# A minibinder against ribosomal silencing factor RsfS

The target is ribosomal silencing factor RsfS from Cyanobacteriota.

Target sequence: MPEQNQFKMKLSQVTSPGSSNPSIPPTTDYYNVHEAADDSLSLALIIARAADERKAANIEILKVGEVSYLTNYFIIMTGFSKVQLRGISNAIQDQVYESLARHPLRVEGLSDANWVLHDYGDAIAHIFMPQEREFYNLEAFWGHAERIQY

Starting binder: MKEFKKEALDEVMGAVMFYRKNPDEEGKEEDKKAIRKILELAEKMPDEEFKEKLKKDLEEILENVEDPKEMAKELLEVLQEALKNQ

This is the structural model for those sequences.
């Protein structure tokens, strides 16, 4: 059994009522995205750890709230087969739900499984096959963003 | 420059994420919308050399690239180059 207190999940389940629109945060968030990061950081860490347990490679957490209006964190990782990408995707969704009682606002790319995207609003996970990760090169694009250790 | 970078990167990322859902025609239109918005933002920039280079590169993408996935890639590359020393 994990060392985490199972009953803590009840408190986590109520912490983040559903965000509404995933594309662009409301205008009032422009100047203060950093202050919302504590709960969002927990989400990003859970995503990264769930992916790591499924052997995702090169997992990067980018703190983008100061440099993006889209979200607070990107979590970018590599899987090496379609089966693995789907497995990583399922593990992320299961662990986020178990720990925080949250579902993604949307999941894209599961059928093709070359690039799977999980949009939680305040964090976006990108699960790439290697060629797709190289093609988009998102890490370099936000190369100025702080990296979070997990 | 910081605000331009933030808005431009978000426009590109929004178009790329929309393409993930696409049909091809809608993806291309989102790429074009992102490019046009970035062109509007660039007009406000004071560095004329930066502005002219960026505008030329973005307009060439609009005129010459048909495939939405390639258009998104070209857009990412143009922005990475333009922002390299900024």
């Amino acid at each position: 059994m994990p060392e985490q207190n199972q009953f803590k999940m009840k408190l986590s389940q109520v912490t983040s009522p559903g965000s509404s629109n995933p594309s662009i945060p409301p205008t009032t968030d422009y100047y203060n995205v950093h202050e919302a990061a504590d709960d969002s950081l927990s989400l990003a860490l859970i995503i990264a750890r769930a992916a790591d347990e499924r052997k995702a490679a090169n997992i990067e957490i980018l703190k983008v709230g100061e440099v993006s209006y889209l979200t607070n964190y990107f979590i970018i990782m590599t899987g090496f087969s379609k089966v693995q990408l789907r497995g990583i995707s399922n593990a992320i969704q299961d662990q986020v739900y178990e720990s925080l009682a949250r579902h993604p606002l949307r999941v894209e790319g599961l059928s093709d499984a070359n690039w799977v995207l999980h949009d939680y609003g305040d964090a976006i996970a990108h699960i790439f096959m290697p060629q797709e990760r190289e093609f988009y090169n998102l890490e370099a694009f936000w190369g100025h963003a702080e990296r979070i250790q997990y | 420059m910081k605000e331009f970078k933030k808005e431009a990167l978000d426009e590109v990322m929004g178009a790329v994420m929309f393409y993930r859902k696409n049909p091809d025609e809608e993806g291309k239109e989102e790429d074009k919308k992102a490019i046009r918005k970035i062109l509007e933002l660039a007009e406000k920039m004071p560095d004329e050399e930066f502005k002219e280079k960026l505008k030329k590169d973005l307009e060439e993408i609009l005129e010459n690239v048909e495939d939405p996935k390639e258009m998104a890639k070209e857009l990412l590359e143009v922005l990475q180059e333009a922002l390299k020393n900024q």

Every structure and outcome described here is computed, and none has been confirmed by experiment.

## Along the binder's first helix

The opening round puts phenylalanine in place of Asp10. One would expect this variant to bind more weakly than the starting design, which remains the template. Asp10 lies against the target's Ser68–Leu70 loop, hydrogen-bonding to Ser68 and the backbone of Tyr69. A phenyl ring cannot make these bonds, and the variant has no reliable placement on the target.

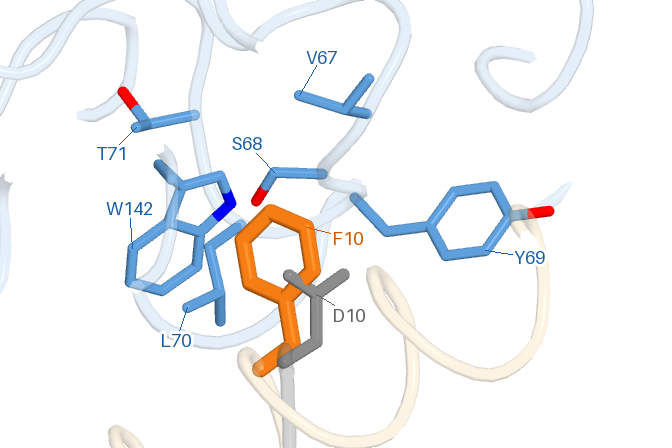
Phenylalanine in place of Asp10, overlaid on the earlier pose near target Ser68–Leu70, with the old side chain gray, the new one orange and target residues blue. Dashes in these pictures mark polar contacts in a single prediction; the discussion ignores those that don't recur across predictions.

With phenylalanine in place of Leu9, predicted binding rises sharply, and the variant becomes the template. Leucine touches the target's Phe141 and Trp142; phenylalanine keeps both and reaches His144. A broad, flat ring probably fits this aromatic patch more fully. Elsewhere, the binder's Leu76 gains contact with target Leu138, and its Gln80 with target Ala140.

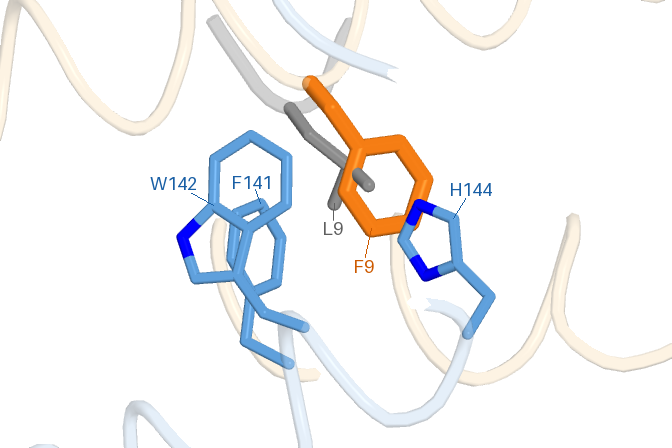
Phenylalanine in place of Leu9, beside target Phe141, Trp142 and His144.

The next round tries phenylalanine in place of Lys6. The modelled interaction suffers badly, so lysine stays. Lys6 rests along the target's Val67, Ser68 and Tyr69, while the variant finds no dependable pose. A rigid ring may be too bulky for this spot against the loop.

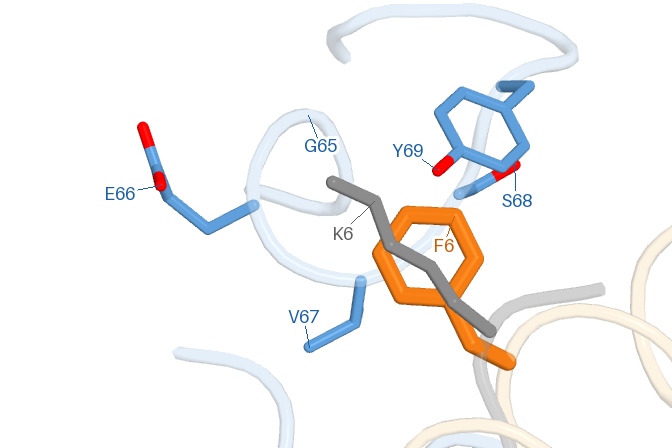
Phenylalanine in place of Lys6, beside target Gly65–Tyr69.

The model suggests that arginine in place of Lys21 lowers affinity, and the template is kept. Lysine touches the target's Glu108. Arginine does too, but also presses against target Arg106, where repulsion between positive charges may explain the loss.

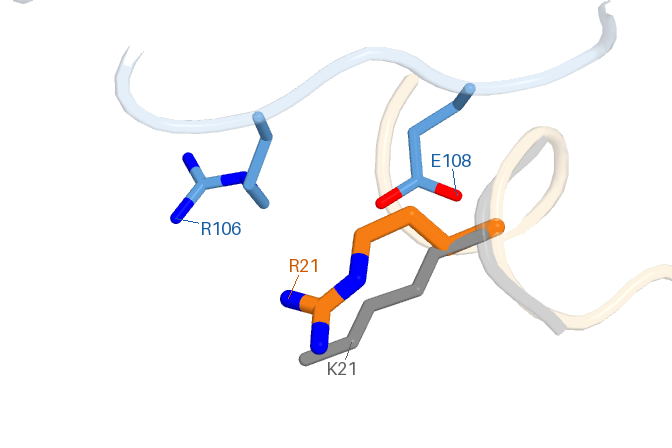
Arginine in place of Lys21, near target Arg106 and Glu108.

With valine in place of Asp10, one would expect much weaker binding, and the edit is dropped. In this template, aspartate hydrogen-bonds to the target's Ser68 and the backbone of Tyr69 and Leu70. Valine leaves the binder's placement uncertain. Since both a large and a small nonpolar residue fare poorly, the loop seems to need a hydrogen-bond acceptor here.

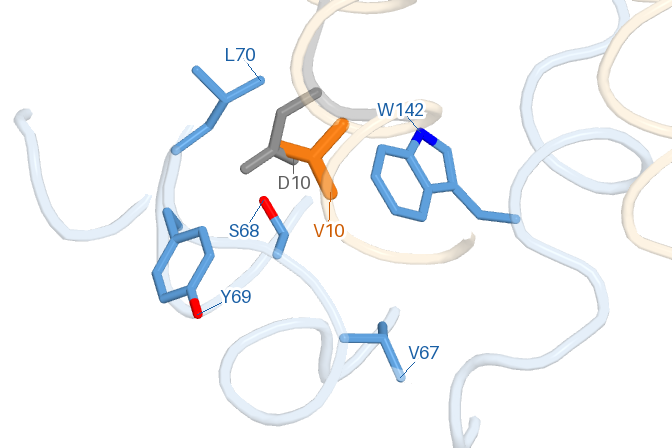
Valine in place of Asp10, overlaid on the earlier pose near target Val67–Leu70 and Trp142.

## The fourth helix and the surface it shares with the first

If you put valine in place of the binder's Lys69, predicted binding falls steeply, so the template stands. This fourth-helix lysine forms a salt bridge with the target's Glu132 and lies against Phe135 and Tyr136. Valine has neither its charge nor its reach, and either loss could explain why no convincing complex emerges.

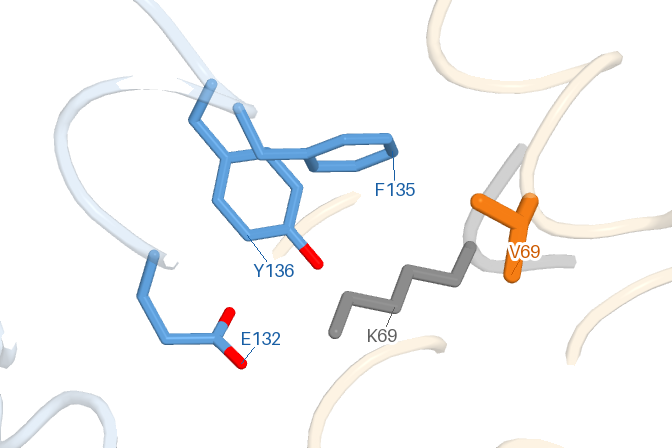
Valine in place of Lys69, near target Glu132, Phe135 and Tyr136.

One round combines valine in place of Phe9, glutamine in place of Arg20, tyrosine in place of Leu76 and isoleucine in place of Leu79. The computed interaction suffers greatly, and none is kept. Val9 no longer reaches the target's His144. Gln20 retains the hydrogen bond to the backbone of target Trp115 but loses the salt bridge to Asp112. Tyr76 trades target Leu138 for Phe135 and a bond to the Tyr136 backbone, while Ile79 loses touch with target Phe141. The whole pose shifts, and no single edit can be blamed.

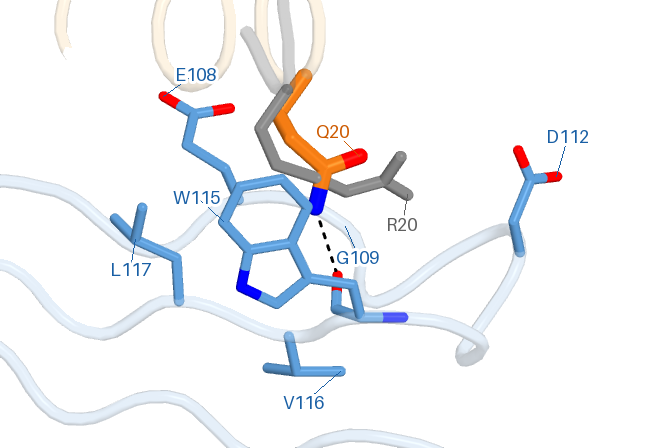
Glutamine in place of Arg20, near target Glu108, Asp112 and Trp115.

The model suggests that proline in place of Gln80 raises affinity, and this variant becomes the template. Glutamine touches the target's Ala140 and Phe141, proline only Phe141, while the binder's Glu7 gains contact with target Tyr69. Proline often disturbs helices, but this one sits near the end of the chain, and its compact nonpolar ring may suit the aromatic neighbour.

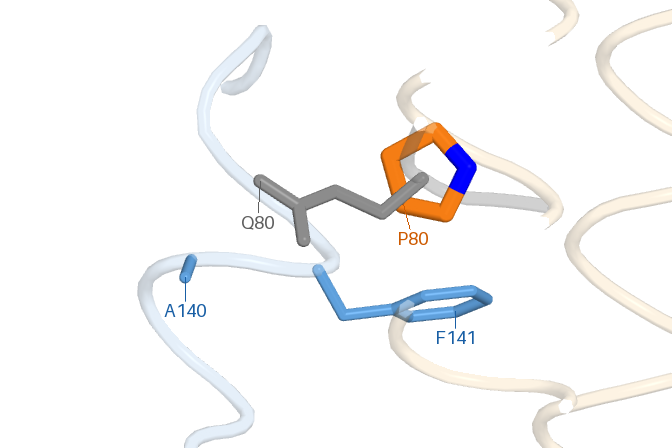
Proline in place of Gln80, beside target Ala140 and Phe141.

With aspartate in place of Pro80, one would expect far weaker binding, so proline stays. Aspartate only grazes the target's Ala140 and Phe141, and the binder's Lys73 loses a hydrogen bond to the backbone of target Phe135. A short, charged side chain is probably a poor partner for this nonpolar surface.

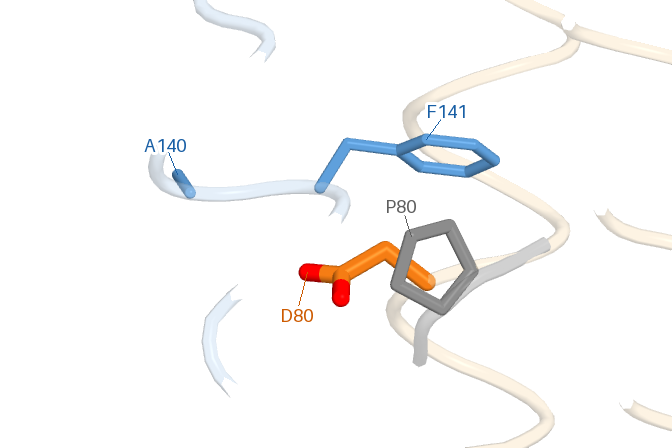
Aspartate in place of Pro80, near target Ala140 and Phe141.

## Around the edges of the interface

The next round brings glutamate in place of Gly14, phenylalanine in place of Tyr19, arginine in place of Lys21 and leucine in place of Asp31. Predicted binding goes up, and all four enter the template. Glu14 settles against the target's Leu70, which glycine hardly reached. Phe19, like tyrosine, only brushes target Tyr136, and position 31, on the second helix, makes no lasting contact before or after. Arg21 remains near target Arg106 but now forms a salt bridge with Glu108. Arginine alone was unfavorable in an earlier template, so context may matter, or the other edits may outweigh it; the credit cannot be divided.

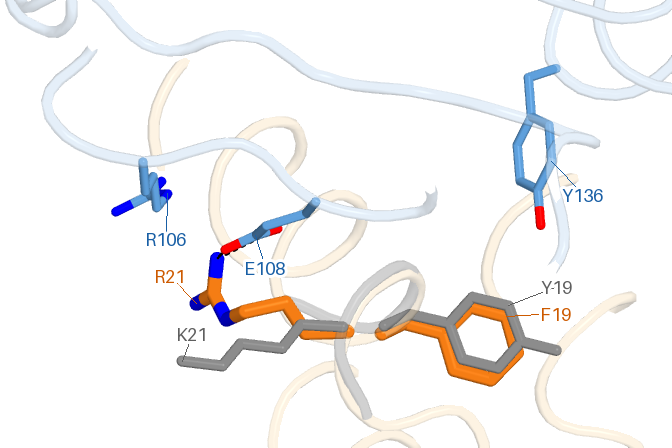
Arginine in place of Lys21 and phenylalanine in place of Tyr19, with target Arg106, Glu108 and Tyr136.

With leucine in place of Glu14, the modelled interaction is essentially unaffected, and glutamate stays. Both side chains rest on the target's Leu70, so that contact does not appear to depend on charge. The salt bridge from the binder's Lys69 to target Glu132 disappears without evident cost.

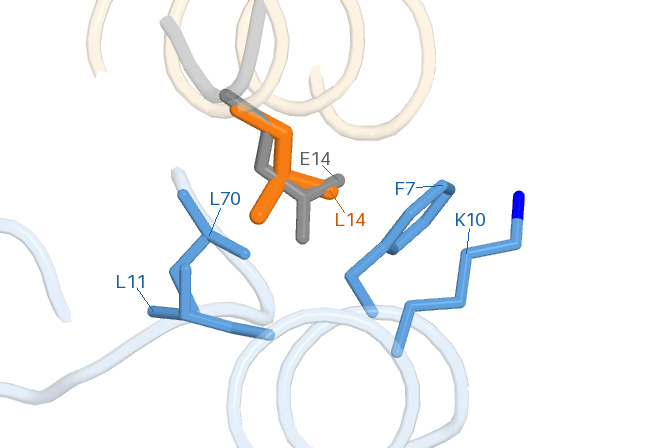
Leucine in place of Glu14, with the old binder overlaid on the new pose, near target Phe7, Lys10, Leu11 and Leu70.

Another round joins tryptophan in place of Phe9, phenylalanine in place of Val16, phenylalanine in place of Met17 and methionine in place of Arg20. The model suggests much lower affinity, and the template is retained. Trp9 keeps its aromatic partners and adds a hydrogen bond to the backbone of target Phe141. Phe16 exchanges target Trp115 for Leu138, and Phe17 spreads from target Leu117 to Phe74, Ile124 and His126. Met20 gives up the salt bridge to target Glu108 and the bond to the Trp115 backbone. The larger rings may crowd the interface, but the contacts single out no cause.

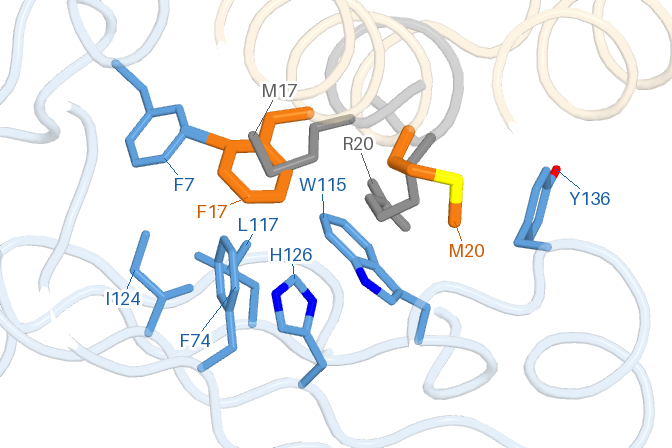
Phenylalanine in place of Met17 and methionine in place of Arg20, with target Phe74, Trp115, Leu117, Ile124, His126 and Tyr136.

With histidine in place of Phe19, one would expect about equally tight binding, so phenylalanine stays. Histidine touches and hydrogen-bonds to the target's Tyr136, which phenylalanine scarcely meets. The new bond may do little more than replace bonds to water.

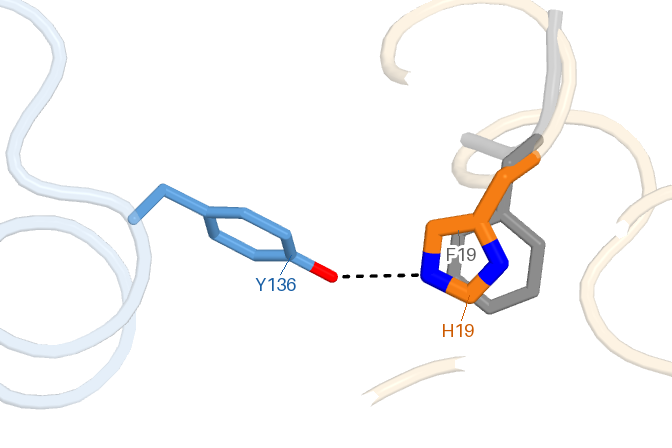
Histidine in place of Phe19, beside target Tyr136.

If you put leucine in place of the binder's Glu70, predicted binding holds about steady, and the template is unchanged. Glutamate lies against the target's Phe135, whereas leucine only skims it. This fourth-helix contact appears dispensable.

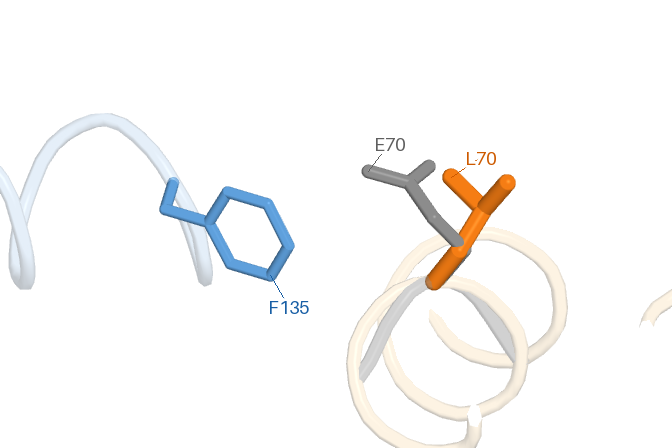
Leucine in place of Glu70, with the old binder overlaid on the new pose, near target Phe135.

## The contact face of the first helix

With arginine in place of Met13, the computed interaction suffers severely, so methionine stays. Met13 nestles among the target's Leu70, Phe74, Leu138 and Trp142. Arginine keeps most of these neighbours but loses Leu138, and probably pays heavily for bringing a charge into a hydrophobic pocket.

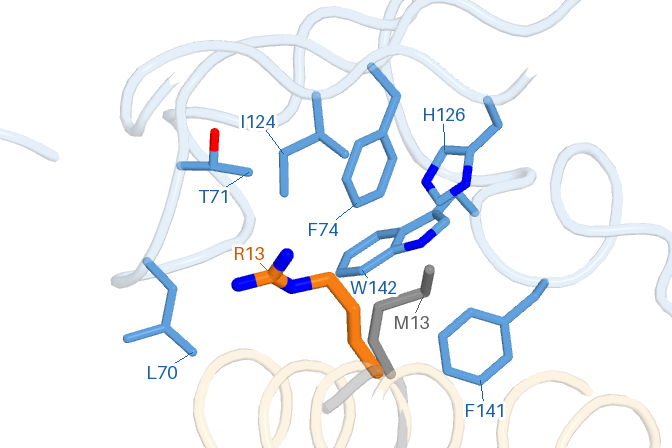
Arginine in place of Met13, among target Leu70, Phe74, Phe141 and Trp142.

The model suggests that alanine in place of Arg20 leaves affinity about where it was, and arginine is kept. Alanine still touches the target's Trp115 but loses the bond to its backbone and the salt bridge to Glu108. The binder's Arg21 takes over that backbone bond and, with Met17, moves against Trp115, which may compensate.

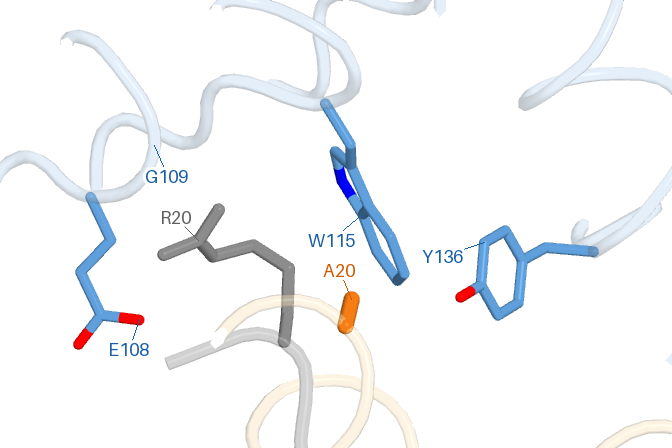
Alanine in place of Arg20, near target Glu108 and Trp115.

With valine in place of Lys6, one would expect binding much like the template's, and lysine stays. Valine touches the same target residues, Val67, Ser68 and Tyr69. The earlier loss with phenylalanine therefore seems a matter of size or shape rather than missing charge.

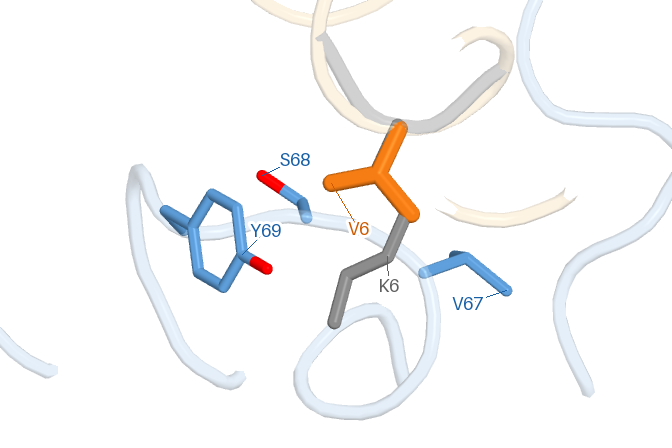
Valine in place of Lys6, with the old binder overlaid on the new pose, beside target Val67–Tyr69.

If you put aspartate in place of Glu14, predicted binding stays about level, and the template stands. The shorter acid still reaches the target's Leu70. With glutamate, leucine and aspartate faring alike, this position appears tolerant.

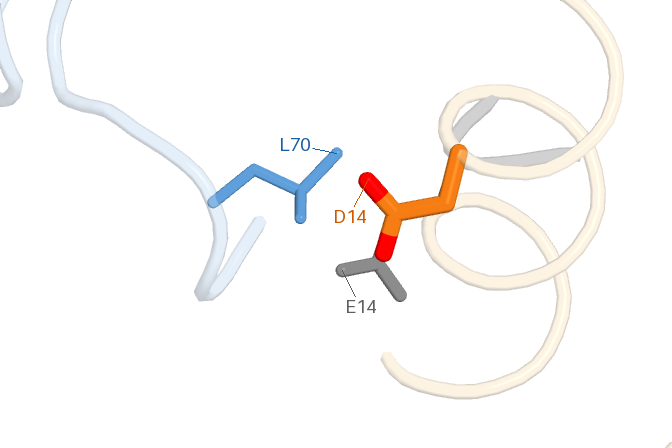
Aspartate in place of Glu14, beside target Leu70.

## The interface as a whole

The best design is the last template, carrying Phe9, Glu14, Phe19, Arg21, Leu31 and Pro80. Its modelled interface is confident, and it is predicted to bind far more tightly than the starting design.

Final binder: MKEFKKEAFDEVMEAVMFFRRNPDEEGKEELKKAIRKILELAEKMPDEEFKEKLKKDLEEILENVEDPKEMAKELLEVLPEALKNQ

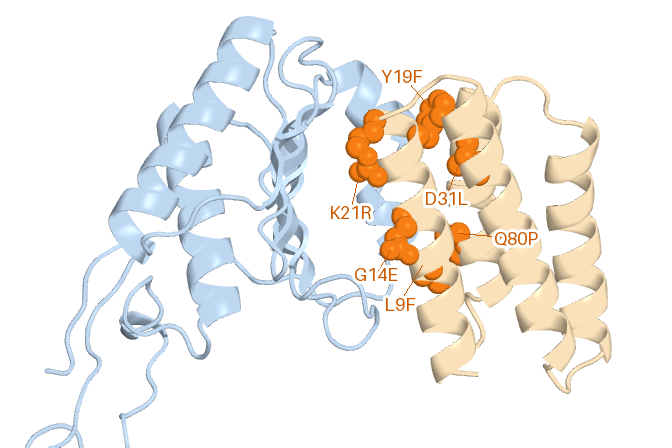
The final complex, with the target pale blue, the binder pale orange and side chains that differ from the start as orange spheres.

The predictions favor a nonpolar core built from the binder's first and fourth helices. It has phenylalanine at position 9 against the target's Phe141, Trp142 and His144, methionine at 13 in the neighbouring pocket, and proline at 80 against Phe141. Beside it, they favor aspartate at 10 to hydrogen-bond with the target's Ser68–Leu70 loop, and a long lysine at 69 reaching toward target Glu132, Phe135 and Tyr136.

Binder position 6 accepts lysine or valine, and positions 14, 19, 20 and 70 tolerate the substitutions tried singly. Arginine at 21 is uncertain, lying near both target Glu108 and the like-charged Arg106. The predictions argue against charge at 13, aspartate at 80, nonpolar residues at 10, valine at 69, a bulky ring at 6, and enlarging several core side chains at once merely to add contacts.